The starting design is a 76-residue minibinder with three helices, set against an acylphosphatase from Treponema sp. Structures and binding effects alike are computed here, not measured.

Target sequence: MKKRMQYRFTGTVQGVGFRYTACHLAAALSLTGWVYNDWDGSVLMQAQGEEENLLLLLQRLELNDRFIQIEQIEQEELPFDANERSFEVKD

Starting binder: SRRRRRALRRARRQLRNNRADYRFMRRVYRGRLEDSELAAILSEDEDSRRLFLRNMRRARRKIRRLRRRIRELLRR

Computed backbone of the complex, before any changes:
């Protein structure tokens, strides 16, 4: 089942390659969306695609990286965007 | 002006963010950050390697554009 999610990540998440790690994982997992370094030090991400691939994206960000240290993930489901075709690193 | 000062603060923040990520990616590419997910991705296949190099070039171009933007904003 395809879903669109917004995530806000807090912790040691800026300056550690988070946006580019997310971009690479999204490409491998056929996810579209975007990722953004917010002014408060958090990372805001919207990602959409198969739910199991959204879960795997989070798993690889959280468990397989020594430098990314996620302390909290706030999650919200959003309406799906059928016109989105890529995953963008925003800034 | 107040509008110019906001634009300058935004551009400087963006520059710091992009420099930090670029330096991180350079260290990964040089084999210096072995315990990162990006290091694992870089070694997995050629498509991932090509995307990584493309992203490094994009980050460098963005840094140059932000430096130019800041210089323009400072000229008044």
């Amino acid at each position: 089942m395809k879903k669109r999610m917004q995530y806000r990540f807090t912790g040691t998440v800026q300056g550690v390659g988070f946006r580019y790690t997310a971009c690479h994982l999204a490409a491998a997992l056929s996810l579209t969306g975007w990722v953004y370094n917010d002014w408060d030090g958090s990372v805001l991400m919207q990602a959409q695609g198969e739910e199991e691939n959204l879960l795997l994206l989070l798993q690889r960000l959280e468990l397989n990286d020594r430098f990314i240290q996620i302390e909290q993930i706030e999650q919200e489901e959003l309406p799906f965007d059928a016109n989105e075709r890529s995953f963008e690193v925003k800034d | 002006s107040r509008r110019r000062r906001r634009a300058l603060r935004r551009a400087r923040r963006q520059l710091r963010n992009n420099r930090a990520d670029y330096r991180f990616m350079r260290r990964v590419y040089r084999g210096r950050l072995e315990d990162s997910e990006l290091a694992a991705i870089l070694s997995e296949d050629e498509d991932s390697r090509r995307l990584f190099l493309r992203n490094m070039r994009r980050a460098r171009r963005k840094i140059r554009r932000l430096r130019r933007r800041i210089r323009e904003l400072l000229r008044r």

The binder's first helix lies along the target's Q14–G17 loop, its second covers the target helix carrying Y20, T21 and H24, and its third meets that helix too. Each round mutates the template, the best design so far. Mutations are always in the binder, and target residues are labelled as such.

## Round 1: positions 37, 38 and 55

E37->P + L38->I + N55->S. E37 forms a salt bridge with target R60, L38 rests on target Y20, T21 and H24, and N55 touches target Y20.

The set is predicted to weaken binding greatly and is dropped. No reliable pose emerges, so the contacts cannot explain why.

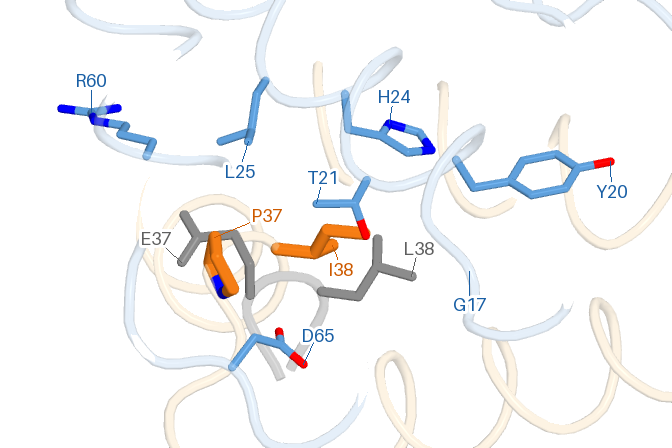
E37->P and L38->I near target Y20, T21, H24 and R60, with old side chains gray, new ones orange and target residues blue. Here and below, any dashes link polar atoms that lie close in one sampled model; the description keeps to bonds found in a majority of the models.

## Round 2: helices 2 and 3

E37->Y + L51->I + F52->P + A59->N. Besides E37's salt bridge, this involves L51 and F52, both against target H24, and A59, which grazes target Y20.

Predicted binding is far weaker, and the placement is uncertain. Proline in mid-helix removes a backbone hydrogen bond, making P52 a suspect, though an untested one.

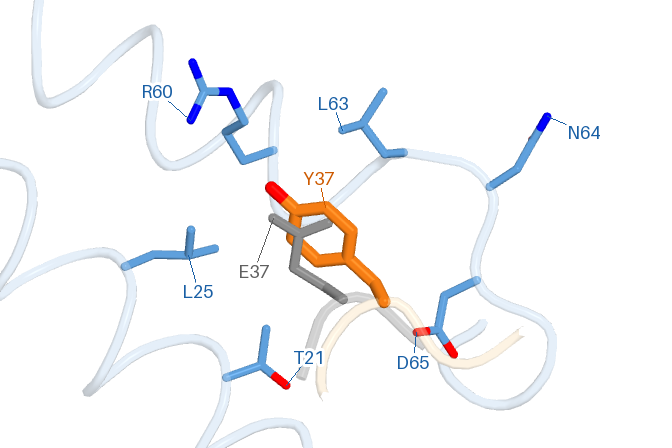
E37->Y beside target T21, L25, R60 and D65.

## Round 3: the loop and helix 2

L33->I + E37->P. L33 leans on target F67, while E37 reaches target T21, R60 and D65.

Predicted binding holds about steady, and the template stays. I33 still meets target F67, and P37 keeps only target T21. Binder E44 also loses its salt bridge to target R60, so neither bridge appears essential.

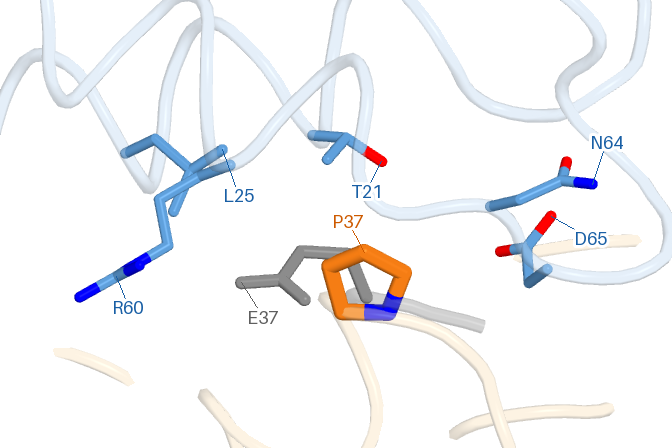
E37->P with target T21, R60 and D65.

## Round 4: three acids and a leucine

D21->P + D35->E + L51->I + N55->D. D21 hydrogen-bonds to the backbone of target G17 and pairs with target R19. D35 bonds backbone to backbone with target R66, and L51 and N55 touch target H24 and Y20, respectively.

These mutations are predicted to weaken binding severely, leaving no dependable pose. Proline cannot replace D21's polar bonds and may distort helix 1, but the other mutations could share the blame.

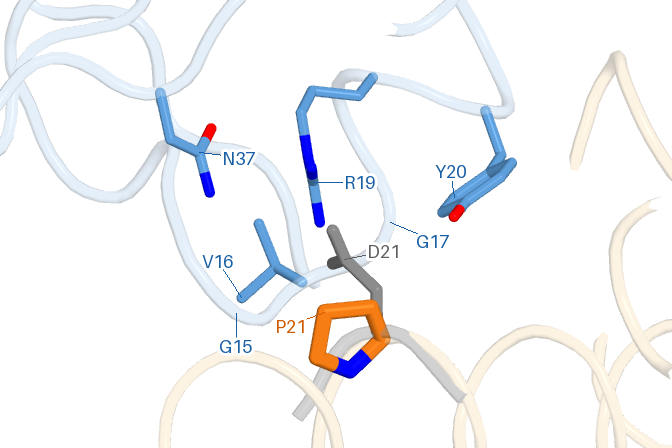
D21->P facing target G17, R19 and Y20.

## Round 5: two small side chains

S36->T + A59->V. S36, in the loop, sits against target F67, and A59 only brushes target Y20.

The pair is predicted to strengthen binding and becomes the template. T36 keeps its contact, while V59 now packs against target Y20. Extra nonpolar surface on that ring plausibly helps, although neither mutation is tested alone.

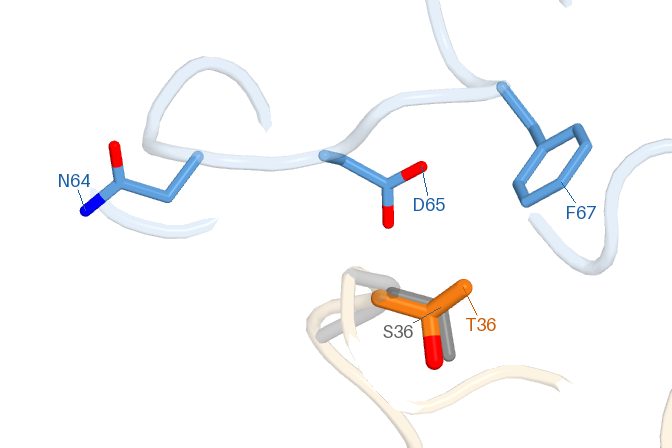
S36->T next to target N64, D65 and F67.

## Round 6: an arginine and two rings

R13->Q + F24->Y + F52->Y. R13 now hydrogen-bonds to the backbone of target N37. F24 covers target V16, G17 and F67, and F52 meets target H24.

Binding is predicted to weaken, so the template stands. Both tyrosines keep the old contacts without adding hydrogen bonds, and Q13 merely skims target W39. Losing R13's bond with nothing in return may be the cost.

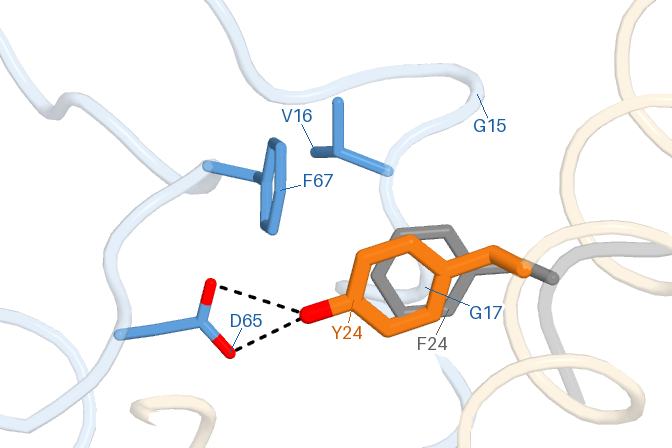
F24->Y over target V16, G17 and F67.

## Round 7: helices 1 and 3

A20->L + M25->W + L51->Q + K62->R. A20 grazes target G15, M25 lies on target Y20, L51 touches target H24, and K62 forms a salt bridge with target D91.

Predicted binding falls sharply, with no trustworthy pose. Larger side chains at 20 and 25 might crowd the interface, but that is a guess.

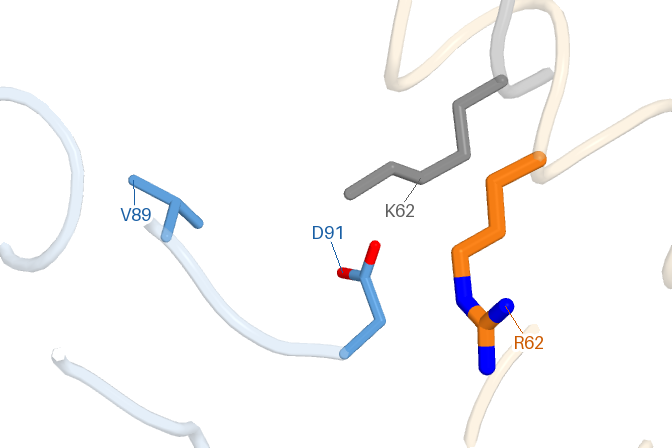
K62->R near target V89 and D91.

## Round 8: positions 13, 37 and 59

R13->K + E37->D + V59->M. R13 bonds to target N37, E37 pairs with target R60, and V59 rests on target Y20.

The trio is predicted to weaken binding substantially. K13 moves to target W39, and M59 stays on target Y20. The shorter D37 loses the salt bridge and sits near the like-charged target D65. Since P37 gave up that bridge harmlessly, repulsion seems the likelier problem, perhaps along with binder D35's lost backbone bond to target R66.

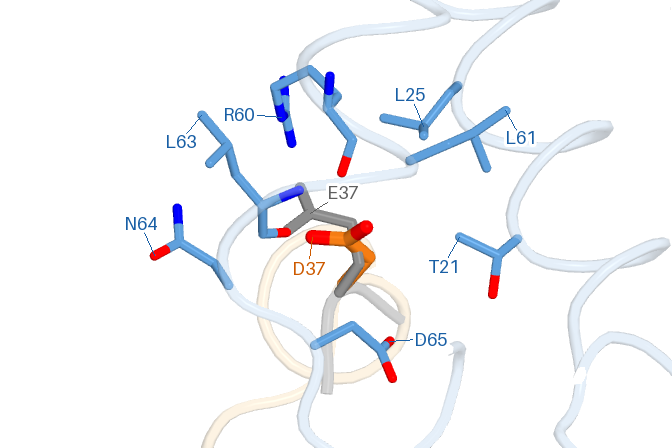
E37->D among target T21, R60 and D65.

## Round 9: helices 1 and 2

R13->Q + A20->G + L38->I. R13 holds the backbone of target N37, A20 lightly touches target G15, and L38 contacts target T21 and H24.

Predicted binding strengthens, and all three carry forward. The pose shifts: Q13 bonds to the backbone of target W39, I38 keeps target H24, and binder N17 gains a hydrogen bond to target Q14 and packing on Q14 and G15. Glycine may let helix 1 settle closer to this loop. R13->Q and L38->I each appeared in a losing set earlier, so context evidently matters.

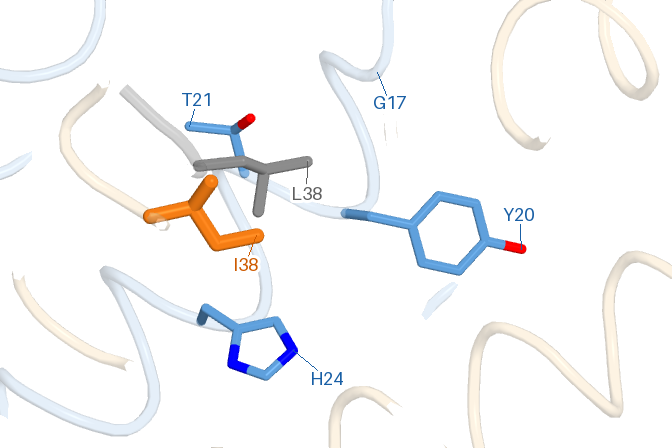
L38->I beside target Y20, T21 and H24.

## Round 10: from the loop to helix 3

L33->I + E37->P + I41->L + F52->Y. L33 touches target F67, E37 meets target L25 and R60, I41 lies on target H24 and L25, and F52 contacts target H24.

Together they are predicted to strengthen binding, giving a new template. P37 nestles among target L25, R60, L63 and N64, while L41 spans target H24 and A28. Y52 adds a hydrogen bond to target H24 through its backbone, and I33 has no lasting contact.

Proline suits the start of a helix, and its ring may fit this partly nonpolar patch. The first two mutations were neutral in round 3, so the gain may depend on the other two or on the shifted pose.

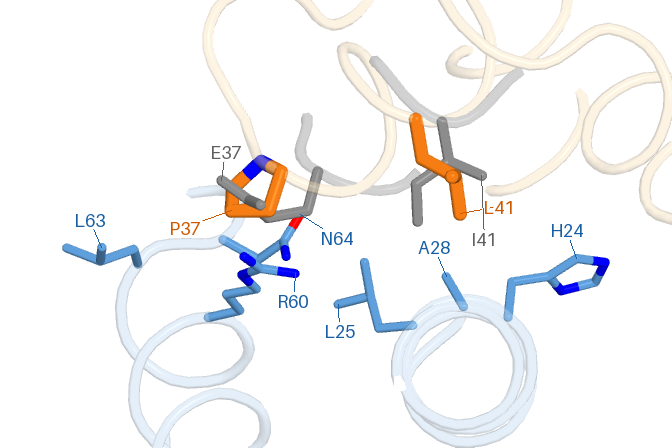
E37->P and I41->L against target H24, L25, A28, R60, L63 and N64.

## Round 11: positions 28 and 55

V28->Y + N55->S. V28 has no lasting target contact. N55 touches target Y20 and H24 and hydrogen-bonds to the latter.

Predicted binding is essentially unchanged, and neither is kept. Y28 bonds to target D65, and S55 preserves the bond to target H24, but binder F24 and L51 each lose some packing. Gains and losses may cancel.

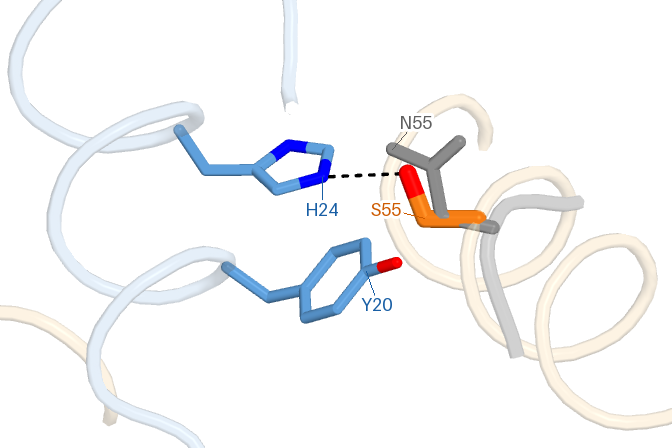
N55->S with target Y20 and H24.

## Round 12: four polar positions

Q13->F + N17->L + N18->P + K62->Q. N17 hydrogen-bonds to target Q14, and K62 touches target D91. Q13 grazes target Q14 and W39, as N18 does target R19.

A large loss of binding is predicted, with no settled pose. Leucine cannot make N17's side-chain hydrogen bonds and proline may kink helix 1, so either could contribute.

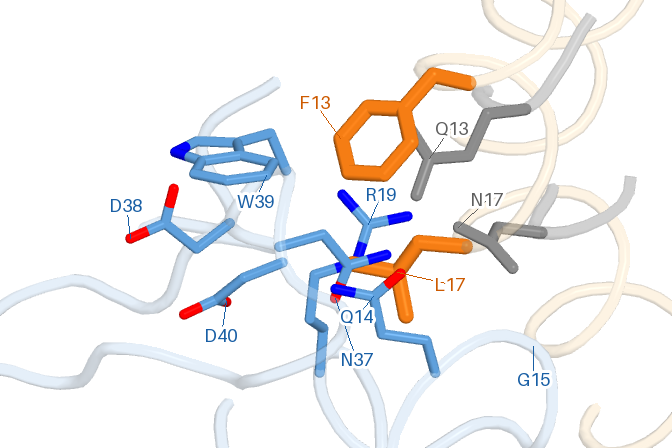
N17->L and Q13->F near target Q14, G15 and W39, with the variant laid onto the earlier design's pose.

## Round 13: positions 17, 21, 24 and 37

N17->R + D21->V + F24->Y + P37->R. N17, D21 and F24 line the target's Q14–G17 loop, where D21 bonds to the backbone of V16 and G17. P37 sits by target L25 and R60.

This combination is predicted to weaken binding drastically, and its pose is unresolved. Valine removes D21's polar bonds, and the new arginines could be repelled by target R19 and R60.

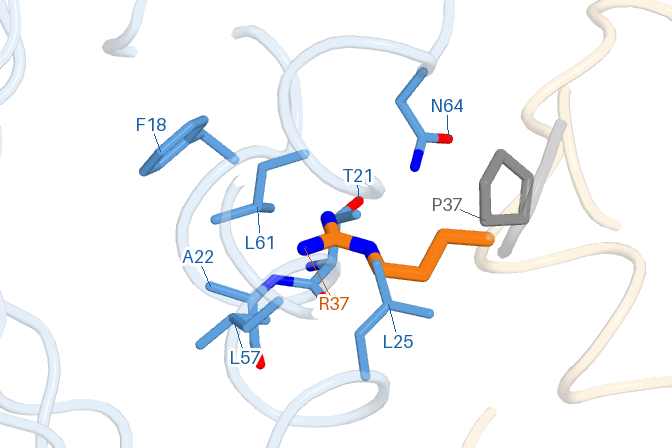
P37->R near target T21, L25 and N64, with the variant overlaid on the earlier design's pose.

## Round 14: two positive charges

R2->A + K62->I. R2 makes no steady contact with the target, and K62 rests against target D91.

There is little change in predicted binding, so the template remains. A2 stays clear, and I62 only skims target Y20 and D91. Binder R58 picks up a salt bridge to target D91, possibly compensating.

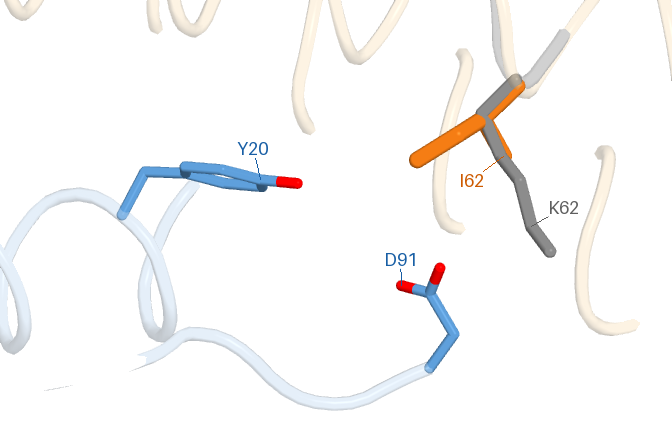
K62->I beside target Y20 and D91.

## Round 15: positions 24 and 38

F24->Y + I38->L. F24 covers target V16 and G17, and I38 touches target T21.

Predicted binding comes out about level, and the pair is set aside. L38 keeps its contact. Y24 adds hydrogen bonds to target N64 and D65 and reaches target F67, while binder P37 loses target L25 and N64. The new bonds may only offset that lost packing.

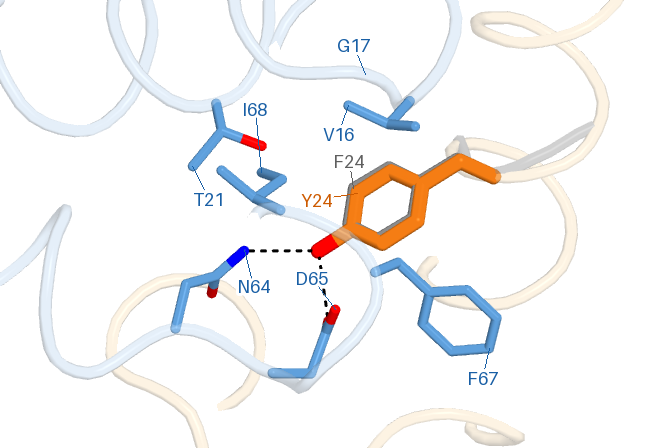
F24->Y among target V16, G17, N64, D65 and F67.

## Round 16: the middle of helix 1

D21->A + F24->M. Both residues contact target V16 and G17, and D21 also pairs with target R19.

The pair is predicted to weaken binding greatly, with no credible pose. Every set that replaces D21 fares this way, suggesting that its carboxylate anchors the binder, though it is never mutated alone.

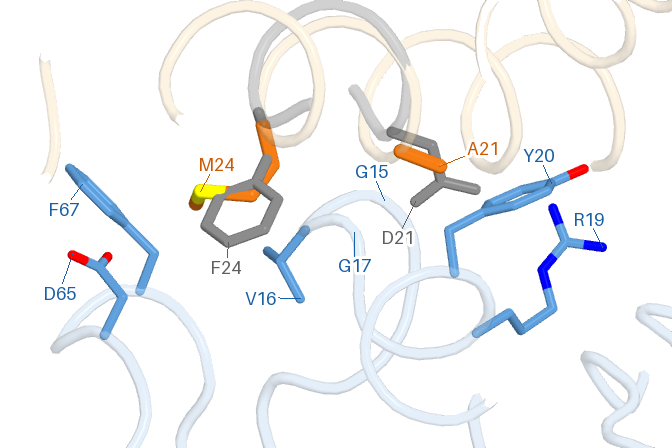
D21->A and F24->M by target V16, G17 and R19, with the variant placed on the earlier design's pose.

## What the target wants

The best design is the round 10 template, which accumulates the mutations of rounds 5, 9 and 10. It is predicted to bind far more strongly than the start, with a confidently modelled interface.

Best binder: SRRRRRALRRARQQLRNNRGDYRFMRRVYRGRIEDTPIAALLSEDEDSRRLYLRNMRRVRRKIRRLRRRIRELLRR

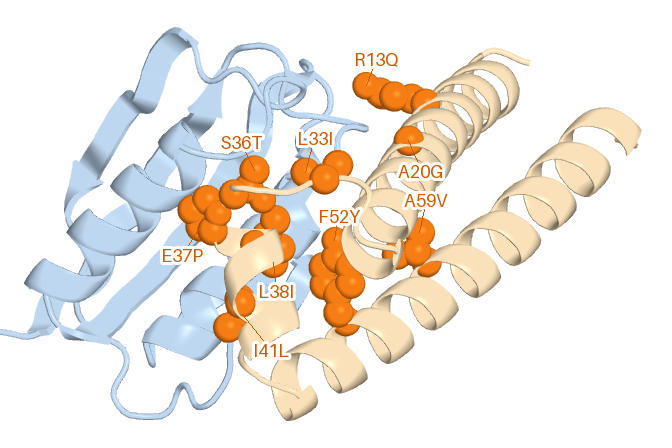
The final complex, with the target pale blue, the binder pale orange and side chains that differ from the start as orange spheres.

Along the target's Q14–G17 loop, the predictions favor polar anchors: binder N17 for target Q14, and binder D21 for the loop backbone and target R19. Beside them, they favor a tiny residue at binder position 20 and an aromatic ring at 24.

On the target's helix, they mostly favor nonpolar packing. Binder M25 and V59 cover target Y20, and binder I38 meets target T21. Binder L41, L51 and Y52 surround target H24, with a small polar residue at 55 to hydrogen-bond to it. Binder P37 fits against target L25, R60 and L63, while a salt bridge to that arginine seems dispensable.

The predictions argue against replacing binder D21, putting proline in mid-helix, or placing aspartate, arginine or tyrosine at binder position 37. Each of these cautions is an inference from mutations made in groups.